# Reading a designed interface on a nuclear transport factor 2 family protein, one question at a time

The target is a nuclear transport factor 2 family protein from Microbacteriaceae.

Target sequence: MTDTQLRTRTEEIEAIKQLKARYFRALDTKDWDAFRDVFVDDPQIGPIENGFPDYLLALRPPEARGTVTNETGFDAFIDRNRRFIGPLITTHHGHQPEIELNGADEATGIWAMEDVLVWRKEGYRLRGTGHYWETYRKVDDEWKIASLKLTRLYVYVENIEALE

Starting binder sequence: MTRKERAAEILSLIALMFDLGAASGNDGVKSVTITIEFEDSDGDTVTRTLTVDLDDSPEEIKEQIEDFVEDAADEASEDAPFATITLIFN

This is the structural model for those sequences.
Amino acid sequence: MTDTQLRTRTEEIEAIKQLKARYFRALDTKDWDAFRDVFVDDPQIGPIENGFPDYLLALRPPEARGTVTNETGFDAFIDRNRRFIGPLITTHHGHQPEIELNGADEATGIWAMEDVLVWRKEGYRLRGTGHYWETYRKVDDEWKIASLKLTRLYVYVENIEALE
Amino acid sequence: MTRKERAAEILSLIALMFDLGAASGNDGVKSVTITIEFEDSDGDTVTRTLTVDLDDSPEEIKEQIEDFVEDAADEASEDAPFATITLIFN
Repeated sequence: MTDTQLRTRTEEIEAIKQLKARYFRALDTKDWDAFRDVFVDDPQIGPIENGFPDYLLALRPPEARGTVTNETGFDAFIDRNRRFIGPLITTHHGHQPEIELNGADEATGIWAMEDVLVWRKEGYRLRGTGHYWETYRKVDDEWKIASLKLTRLYVYVENIEALE
Repeated sequence: MTRKERAAEILSLIALMFDLGAASGNDGVKSVTITIEFEDSDGDTVTRTLTVDLDDSPEEIKEQIEDFVEDAADEASEDAPFATITLIFN
């Protein structure tokens, strides 16, 4: 078999949908190696790439700031997810993507999304809605996420009975 | 929980909810509407709403949210600091 396989436009789009599905599963199952693997080596991640806005830092009480770093970059993004998402029960979903192929090795995607996050000990449940705004790049014949931004429409938290 | 502890917990959740939006790149957002629903000491359901302008200084945003949360925590029953907290990004 040759090293090159020609794919149709539909097959490329389906491969990108499979990539995003792996992103969600890795995140929700806390598989941080698989989570890292869906990205290029140095992806652009929304505001985390540039640090937290000043109003967010000013809002947090001093004791809570010790659990959140203002470090930037991909390793900081992975570490933040491990520390904040890791202890939670989570379900992230993306739907109805608008995917555009931009040549052989580049693409964009916009995904409607919603998520559920549950704090087992504190007894909180978060639901959020919004859109993922992503770019993809083909590396070694595999699609990877090159940039990711999540815009929110609303987020709410409800107080529930603790699970632990 | 004391009223100060309830207020601090609500503030931490609101900060996280902003982080989920701001860390996601909601740079075009001009304002955020915060709604807290809770039961008061008489068991009545109370809803309070604050809209903050993100063009204000960080200190002004912080002060508005802190005052809003402290007032809600003062009214809320000791058993449950809130029923829901909602952020709408405008």

Everything below is computed: the structures are models, and each verdict comes from an interface score given by a structure prediction model, not from an assay.

## 1. P58H

Q: We are trying to decide which designs to keep, so may I ask whether the P58H variant of the binder should bind the target worse than the reference, here the starting design? Binder P58 sits in helix 2 and packs against target D54 and Y55.

A: Yes, far worse by prediction, so the starting design remains the reference. H58 still packs on target Y55 but no longer on D54. Nearby, binder F18 and L54 also lose their packing on Y55, and binder N26 loses R152. This is a single mutation, so the decline belongs to it. A likely reason is that a larger, more polar ring fits less well than compact, greasy proline beside Y55.

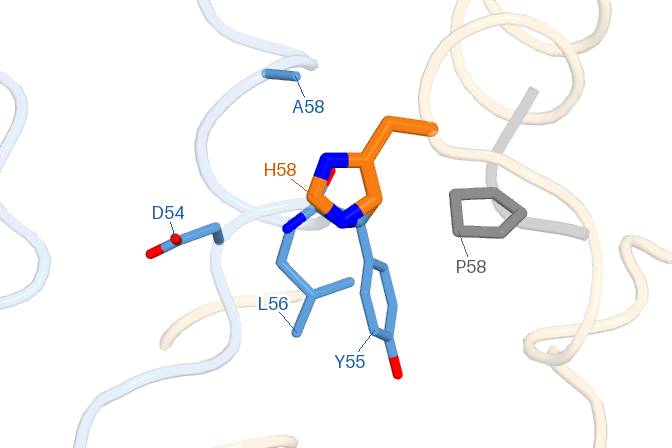
Close-up of P58H with target residues D54, Y55, L56 and A58; the old side chain is gray, the new one orange and the target's residues blue. Each close-up shows one of several predicted models, with close polar atoms joined by dashes; the discussion ignores those that don't recur across predictions.

## 2. A23G/T84S

Q: Is A23G/T84S tolerated without loss of affinity? Binder A23, in a loop, only grazes target G46, P47 and I48. Binder T84, in strand 3, packs on target E158.

A: Yes, and predicted affinity even improves, so both mutations are carried forward. G23 now grazes P47 alone, while S84 packs on target Y156 as well as E158. Binder L16 picks up target F84. There are losses too: binder A22 leaves P53, F82 leaves V157, and the backbone pairing between binder S24 and target L150 disappears. With contacts moving both ways and two mutations made together, the source of the gain stays open.

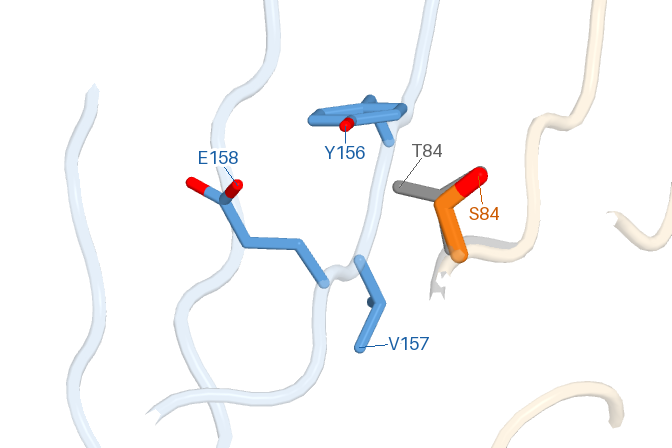
Close-up of T84S with target residues Y156, V157 and E158.

## 3. L16A/F18R

Q: Is binding gained or reduced with L16A/F18R? Both positions are in helix 1 of the binder. L16 packs on target F84 and W119, and F18 packs on target Y55 and L56.

A: Reduced, and by a large margin in the prediction; the reference is unchanged. The model finds no pose it can trust for this design, so there are no new contacts to interpret. The likely problem is chemical: alanine is too small to replace leucine's greasy surface, and arginine brings a positive charge to a hydrophobic, aromatic patch. The two mutations were made together, so their shares can't be separated.

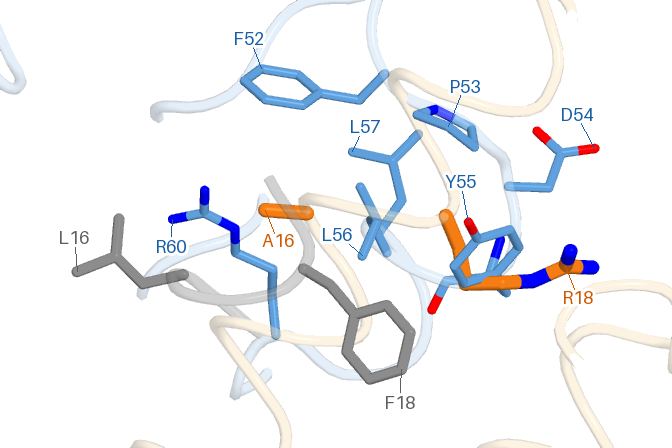
Close-up of L16A and F18R, laid onto the earlier design's pose, with target residues F52, P53, D54, Y55, L56, L57 and R60.

## 4. T86L

Q: Any binding benefit from T86L? Binder T86 is in strand 3 and packs on target Y154.

A: Yes, a predicted benefit, and L86 joins the reference. The new leucine packs on target Y154 and also on Y156. As the only change, it earns the credit. Leucine is larger and greasier than threonine, which probably suits a surface lined with tyrosine rings.

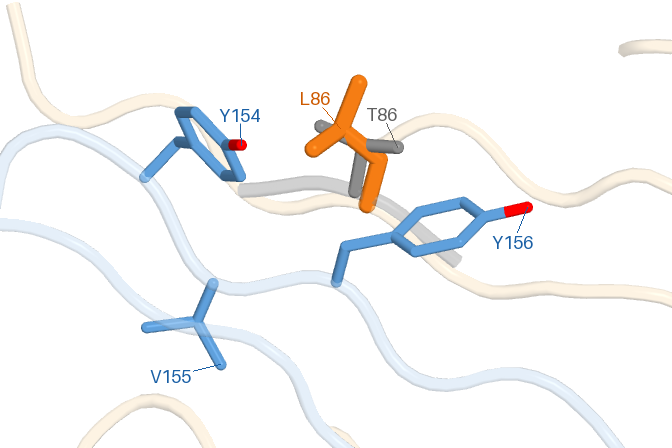
Close-up of T86L with target residues Y154, V155 and Y156.

## 5. L16I/L87R

Q: If you tried L16I/L87R in the binder, what outcome for binding would you anticipate? L16 packs on target F84 and W119 from helix 1. L87, in strand 3, pairs backbone to backbone with target V155.

A: A steep decline is predicted, and the reference stays as it was. Again the model offers no trustworthy pose. Isoleucine is as greasy as leucine and similar in size, so the more drastic change is the charge arriving at position 87. That makes L87R the likelier culprit, but this pair alone can't prove it.

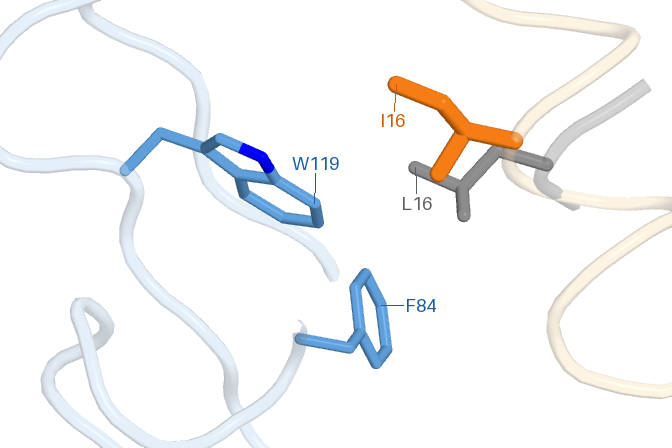
Close-up of L16I, laid onto the earlier design's pose, with target residues F84 and W119.

## 6. L87K

Q: I'm tempted to drop L87K from the panel. Would that mean missing a better binder? Binder L87 is the strand 3 residue whose backbone pairs with target V155.

A: No, drop it; predicted binding falls far below the reference, which stands. No dependable pose emerges here either. With only one mutation, the loss is clearly tied to lysine at this position. A positive charge in place of a greasy side chain is the probable trouble, though the recorded contacts of L87 involve only its backbone and don't show why the side chain matters so much.

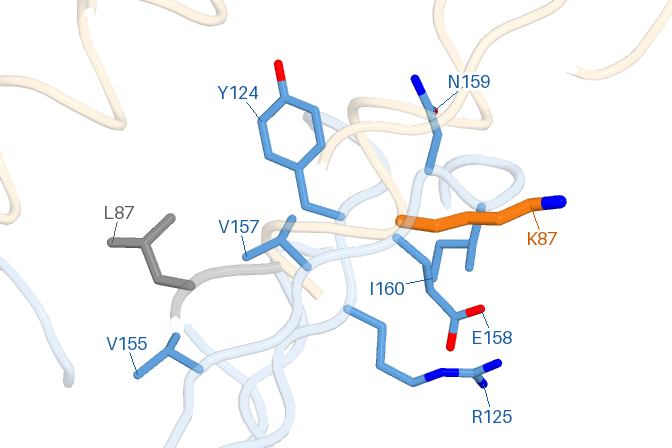
Close-up of L87K, laid onto the earlier design's pose, with target residues Y124, R125, V155, V157, E158, N159 and I160.

## 7. L11F/S12Y/D19E

Q: Should the L11F/S12Y/D19E design bind the target worse than the reference? All three positions are in helix 1 of the binder. L11 brushes target L59, S12 brushes target P61, and D19 packs on target F52 while forming a salt bridge with R60.

A: No, it should bind better, according to the prediction, and all three mutations are kept. F11 now packs firmly on target L59. Y12 packs on P61 and R65, and its side chain hydrogen-bonds to the backbone of R65. E19 gives up F52 and R60 for T67 and V68, packing on both and hydrogen-bonding to T67 and to the backbone of both. Binder E9 also gains a salt bridge with target R65. Larger side chains probably help by reaching more of the target, but the three changes share the credit.

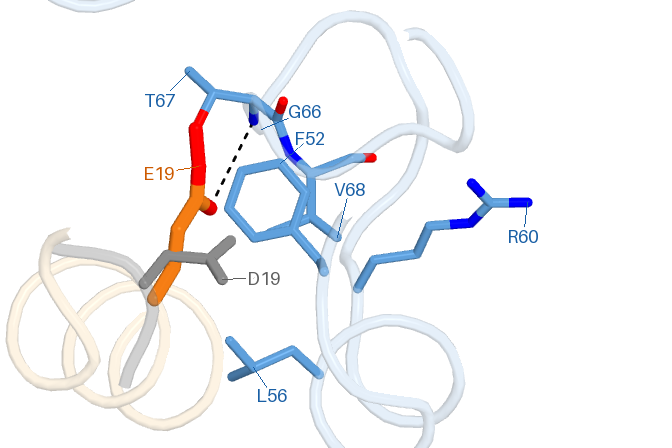
Close-up of D19E with target residues F52, L56, R60, G66, T67 and V68.

## 8. S84T/L86T/L87A

Q: Is S84T/L86T/L87A tolerated without loss of affinity? In strand 3 of the binder, S84 packs on target Y156 and E158, L86 packs on Y154 and Y156, and L87 pairs through its backbone with V155.

A: No, some affinity is lost in the prediction, and the reference stays. T84 only skims target V157 and E158, and T86 keeps Y156 but lets go of Y154. A87 preserves the backbone pairing, and binder L13 gains V157. Less greasy surface facing the tyrosines is a plausible cause, in line with the earlier gain from T86L, but the three mutations are not separated.

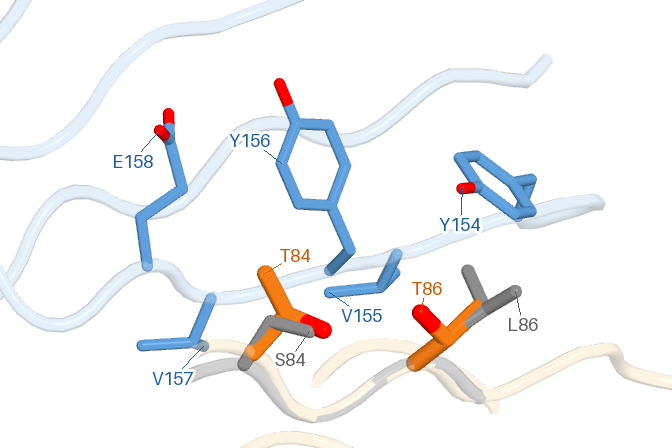
Close-up of L86T and S84T with target residues Y154, V155, Y156, V157 and E158.

## 9. E19S/D27W

Q: Is binding gained or reduced with E19S/D27W? Binder E19 packs on target T67 and V68, with hydrogen bonds to T67 and to the backbone of both. Binder D27, in a loop, lightly touches target K149.

A: Reduced, the model predicts, so neither mutation is adopted. S19 makes only light contact with target L56, T67 and V68, and the hydrogen bonds are gone. W27 does pack on K149, yet the design as a whole still falls behind. Serine is shorter than glutamate and probably can't reach as well, though D27W may have contributed.

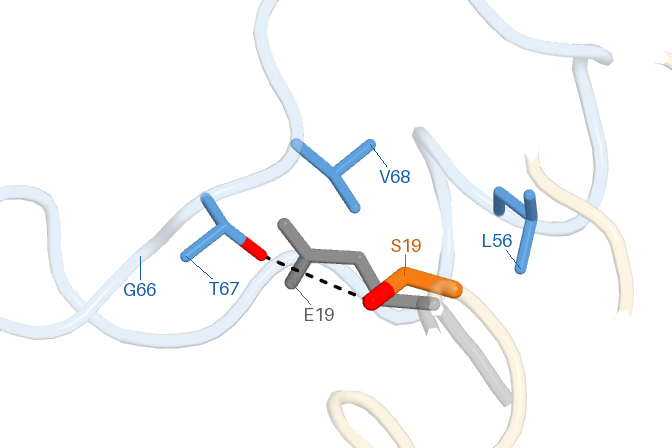
Close-up of E19S with target residues L56, G66, T67 and V68.

## 10. L13Y/S24P/P58Y

Q: Any binding benefit from L13Y/S24P/P58Y? Binder L13 packs on target Y124 from helix 1. The side chain of S24, in a loop, hydrogen-bonds to the backbone of target L150. P58, in helix 2, packs on target D54 and Y55.

A: None. It's a serious liability in the prediction, and the reference holds. Y13 keeps Y124 and adds V157, P24 packs on P47 and P53, and Y58 packs on Y55 and A58. Elsewhere, binder E9 loses its salt bridge with target R65, and F18 loses Y55. New packing clearly isn't enough here. One certain cost is that proline's side chain can't make the hydrogen bond serine made, but the triple doesn't show how much that matters.

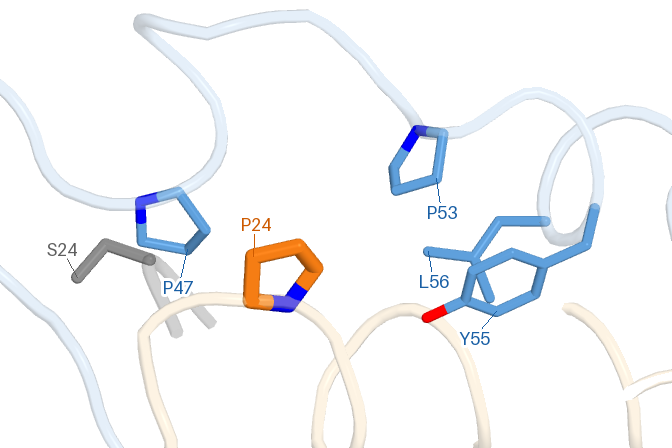
Close-up of S24P, with the old binder laid onto the new pose, and target residues P47, P53, Y55 and L56.

## 11. Y12F/I85V/I88L

Q: If you tried Y12F/I85V/I88L in the binder, what outcome for binding would you anticipate? Y12 packs on target P61 and R65 and hydrogen-bonds to the backbone of R65. In strand 3, I85 pairs backbone to backbone with target V157, and I88 lightly touches L153 and Y154.

A: A decline, by prediction, so the reference is kept. F12 has no steady contact with the target; without tyrosine's hydroxyl it can't make that hydrogen bond. V85 keeps its backbone pairing, and L88 packs on Y154. Binder E9 loses its salt bridge with R65, while binder L16 and L20 both lose F84. Which of the three mutations matters most remains unresolved.

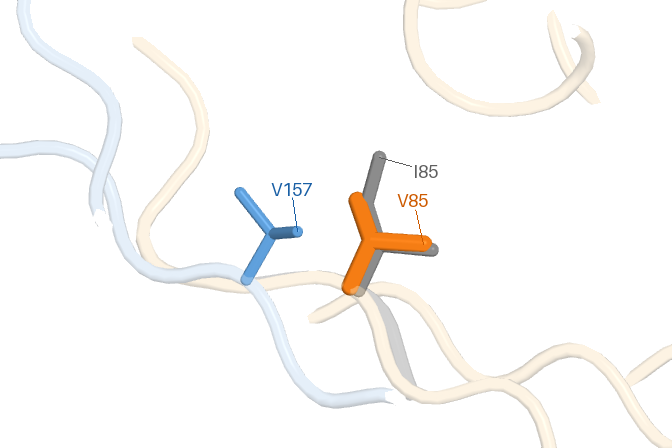
Close-up of I85V with target residue V157.

## 12. E19L/N26S/L87Q

Q: I'm tempted to drop E19L/N26S/L87Q from the panel. Would that mean missing a better binder? Binder E19 holds target T67 and V68 by packing and hydrogen bonds, N26 has no steady contact, and L87 pairs through its backbone with target V155.

A: No, drop it; predicted binding declines sharply and the reference remains. The model can't place this design reliably, so no new contacts can be read. Leucine has no polar group with which to replace E19's hydrogen bonds, and glutamine puts a polar side chain where leucine was. Either could plausibly hurt, and the test doesn't tell them apart.

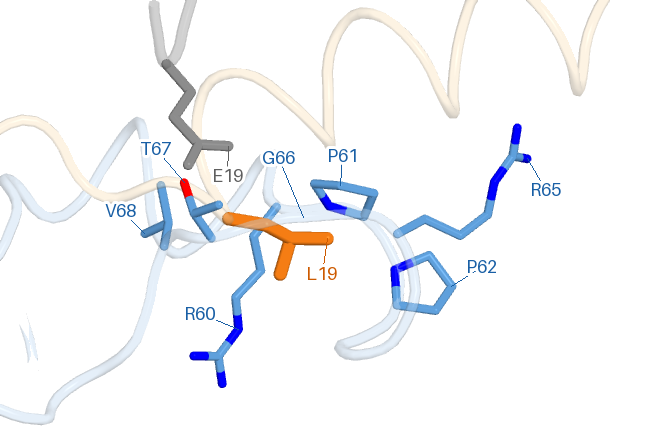
Close-up of E19L, laid onto the earlier design's pose, with target residues R60, P61, P62, R65, G66, T67 and V68.

## 13. L13A/A15I/I88M

Q: Is the L13A/A15I/I88M variant expected to bind the target worse than the reference? Binder L13 packs on target Y124, A15 packs on L59, and I88 lightly touches L153 and Y154.

A: Yes, worse than the reference in the prediction, so nothing is carried forward. A13 has no steady contact, I15 packs on target L59 and R60, and M88 touches what I88 touched. Binder E9 loses both its salt bridge with R65 and its packing on Y124. Alanine is probably too small to cover Y124 as leucine does, but the other two mutations can't be cleared.

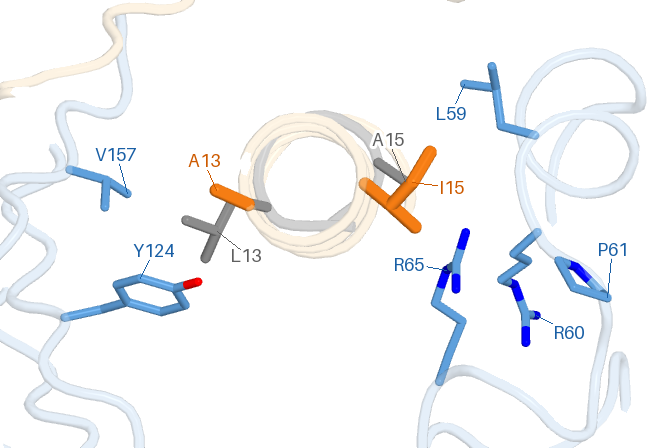
Close-up of A15I and L13A with target residues L59, R60, P61, R65, Y124 and V157.

## 14. K62G

Q: Is K62G tolerated without loss of affinity? Binder K62, in helix 2, packs on target L59, and its side chain hydrogen-bonds to the backbone of A58.

A: No, affinity is predicted to drop, and K62 stays in the reference. G62 merely brushes L59. Binder E9 and Y12 both lose their contacts with target R65, and L20 loses F84. The single mutation isolates the effect: glycine has no side chain to pack or hydrogen-bond, which likely explains the loss.

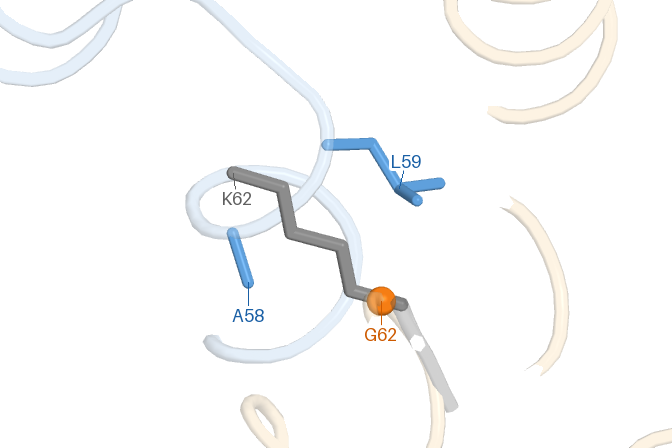
Close-up of K62G with target residues A58 and L59.

## 15. M17Y/L20W

Q: Is binding gained or reduced with M17Y/L20W? In helix 1 of the binder, M17 packs on target V155, Y156 and V157. L20 packs on F84 and L126, and its backbone hydrogen-bonds to R152.

A: Reduced, with a large predicted loss, and the reference stands. The binder shifts its pose, leaving Y17 and W20 each with only a light touch on target R152. Binder E9's salt bridge with R65 goes too. The new aromatic side chains are bulkier than the old ones and may simply not fit, though the pair doesn't reveal which is worse.

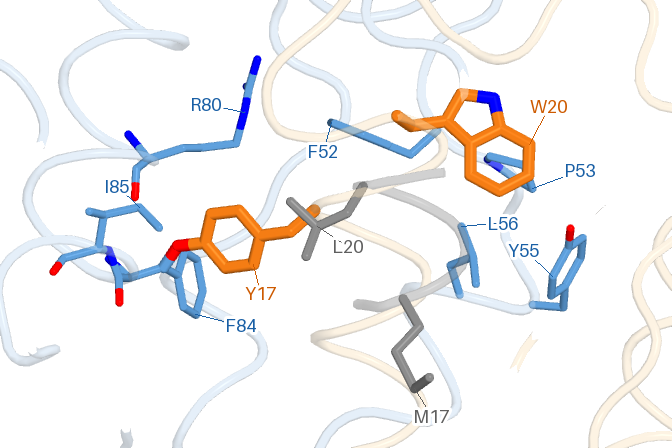
Close-up of L20W and M17Y, with the old binder laid onto the new pose, and target residues F52, P53, Y55, L56, R80, F84 and I85.

## 16. E9Q/I61R

Q: Any binding benefit from E9Q/I61R? Binder E9 forms a salt bridge with target R65 and both packs on and hydrogen-bonds to Y124. Binder I61, in helix 2, packs on target Y55.

A: None; the prediction is a large loss, and the reference is untouched. Q9 keeps its contacts with Y124, but neutral glutamine can't form the salt bridge. R61 finds no steady contact. The pose shifts: binder Y12 swaps R65 for L56, R60 and A64, A15 loses L59, and L16 loses W119. Losing a charge pair and a greasy contact together probably hurts, in unknown proportions.

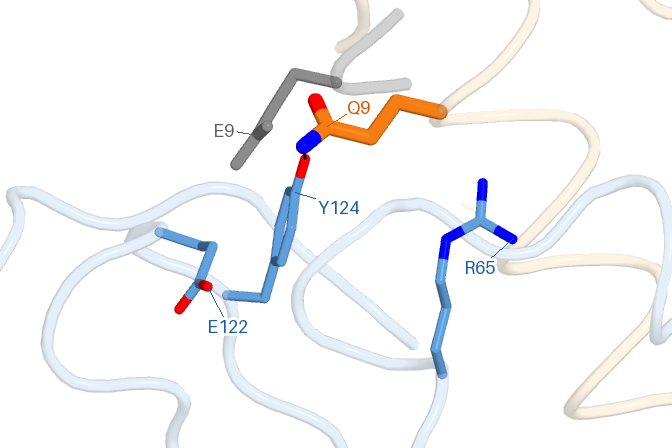
Close-up of E9Q with target residues R65, E122 and Y124.

## 17. Y12S/L87V

Q: If you tried Y12S/L87V in the binder, what outcome for binding would you anticipate? Y12 packs on target P61 and R65 and hydrogen-bonds to the backbone of R65, while L87 pairs through its backbone with V155.

A: Essentially no change is predicted, and the reference is retained. S12 has no steady contact, yet V87 keeps the backbone pairing. Binder L20 gains V155 but loses its backbone hydrogen bond to R152, and A22 gains Y55. Valine is still greasy, which may be why position 87 accepts it. Y12's contacts may be worth little, unless another change makes up for them.

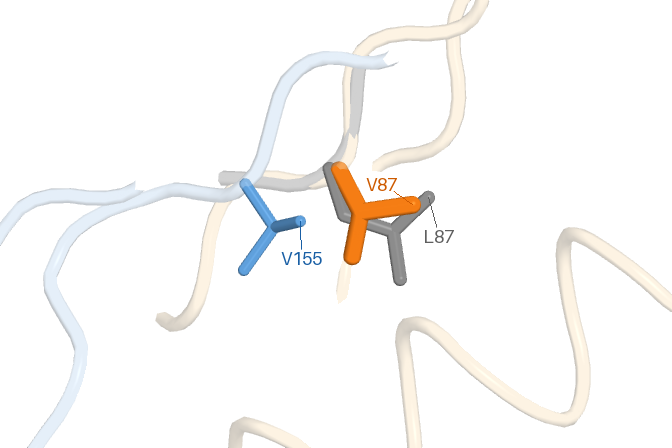
Close-up of L87V with target residue V155.

## 18. E9F/Y12R/A83H

Q: I'm tempted to drop E9F/Y12R/A83H from the panel. Would that mean missing a better binder? Binder E9 contacts target R65 and Y124, Y12 contacts P61 and R65, and A83, in strand 3, pairs backbone to backbone with N159.

A: No, drop it; it is predicted to bind worse than the reference. F9 packs on target E122 and Y124, R12 has no steady contact, and H83 keeps the backbone pairing. Binder L13 gains V157, and E19 gains a salt bridge with R60. Phenylalanine has no charge to offer R65, a likely part of the cost, but the mutations aren't separated.

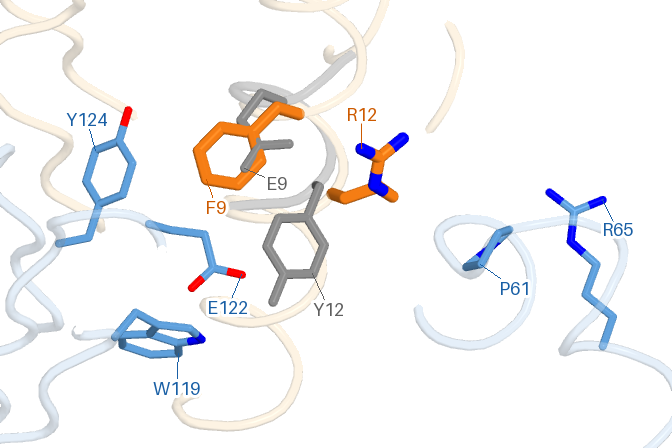
Close-up of E9F and Y12R with target residues P61, R65, W119, E122 and Y124.

## The best design

The best design is the one reached with L11F/S12Y/D19E, which also carries A23G, T84S and T86L. It is predicted to bind far better than the starting design.

Final binder sequence: MTRKERAAEIFYLIALMFELGAGSGNDGVKSVTITIEFEDSDGDTVTRTLTVDLDDSPEEIKEQIEDFVEDAADEASEDAPFASILLIFN

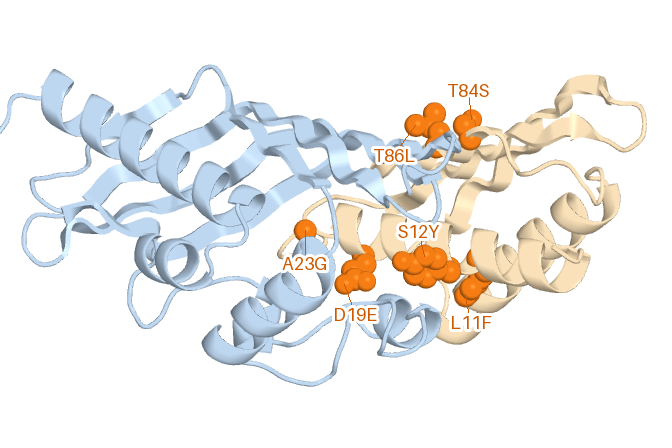
The whole final complex, with the target in pale blue, the binder in pale orange, and the side chains that differ from the start as orange spheres.

## What this target wants from a binder

The predictions favor a greasy face on helix 1. Binder L13, L16, M17, F18 and L20 cover target residues such as Y55, L59, F84, W119, Y124 and V155 to V157. Keep these side chains hydrophobic and close to their present size: shrinking, enlarging or charging them accompanied losses, though always alongside other mutations.

At the edges of that helix, charge and polarity have a place. The predictions favor glutamate at position 9, facing target R65 and Y124, and at position 19, facing T67 and V68. The E9 salt bridge vanished in many of the weaker designs, which is suggestive but not proof. Position 12 is less certain: tyrosine arrived with a gain, yet serine, paired with L87V, cost nothing overall.

In helix 2, the clearest advice is to keep P58 beside target Y55 and K62 beside A58 and L59, since P58H and K62G each lowered the prediction alone. Keeping I61 greasy is also sensible, on weaker evidence.

In strand 3, backbone pairing with the target runs through positions 83, 85, 87 and 89, but intact pairing doesn't guarantee a good design. Position 86 favors leucine against target Y154 and Y156, as a single mutation showed. Position 87 should stay greasy: lysine alone was very costly, arginine and glutamine appeared in designs that fared as badly, and valine was accepted in a pair.

Above all, avoid putting charge where the binder is greasy, and don't count new contacts as progress by themselves. Several designs gained packing and were still predicted to bind worse.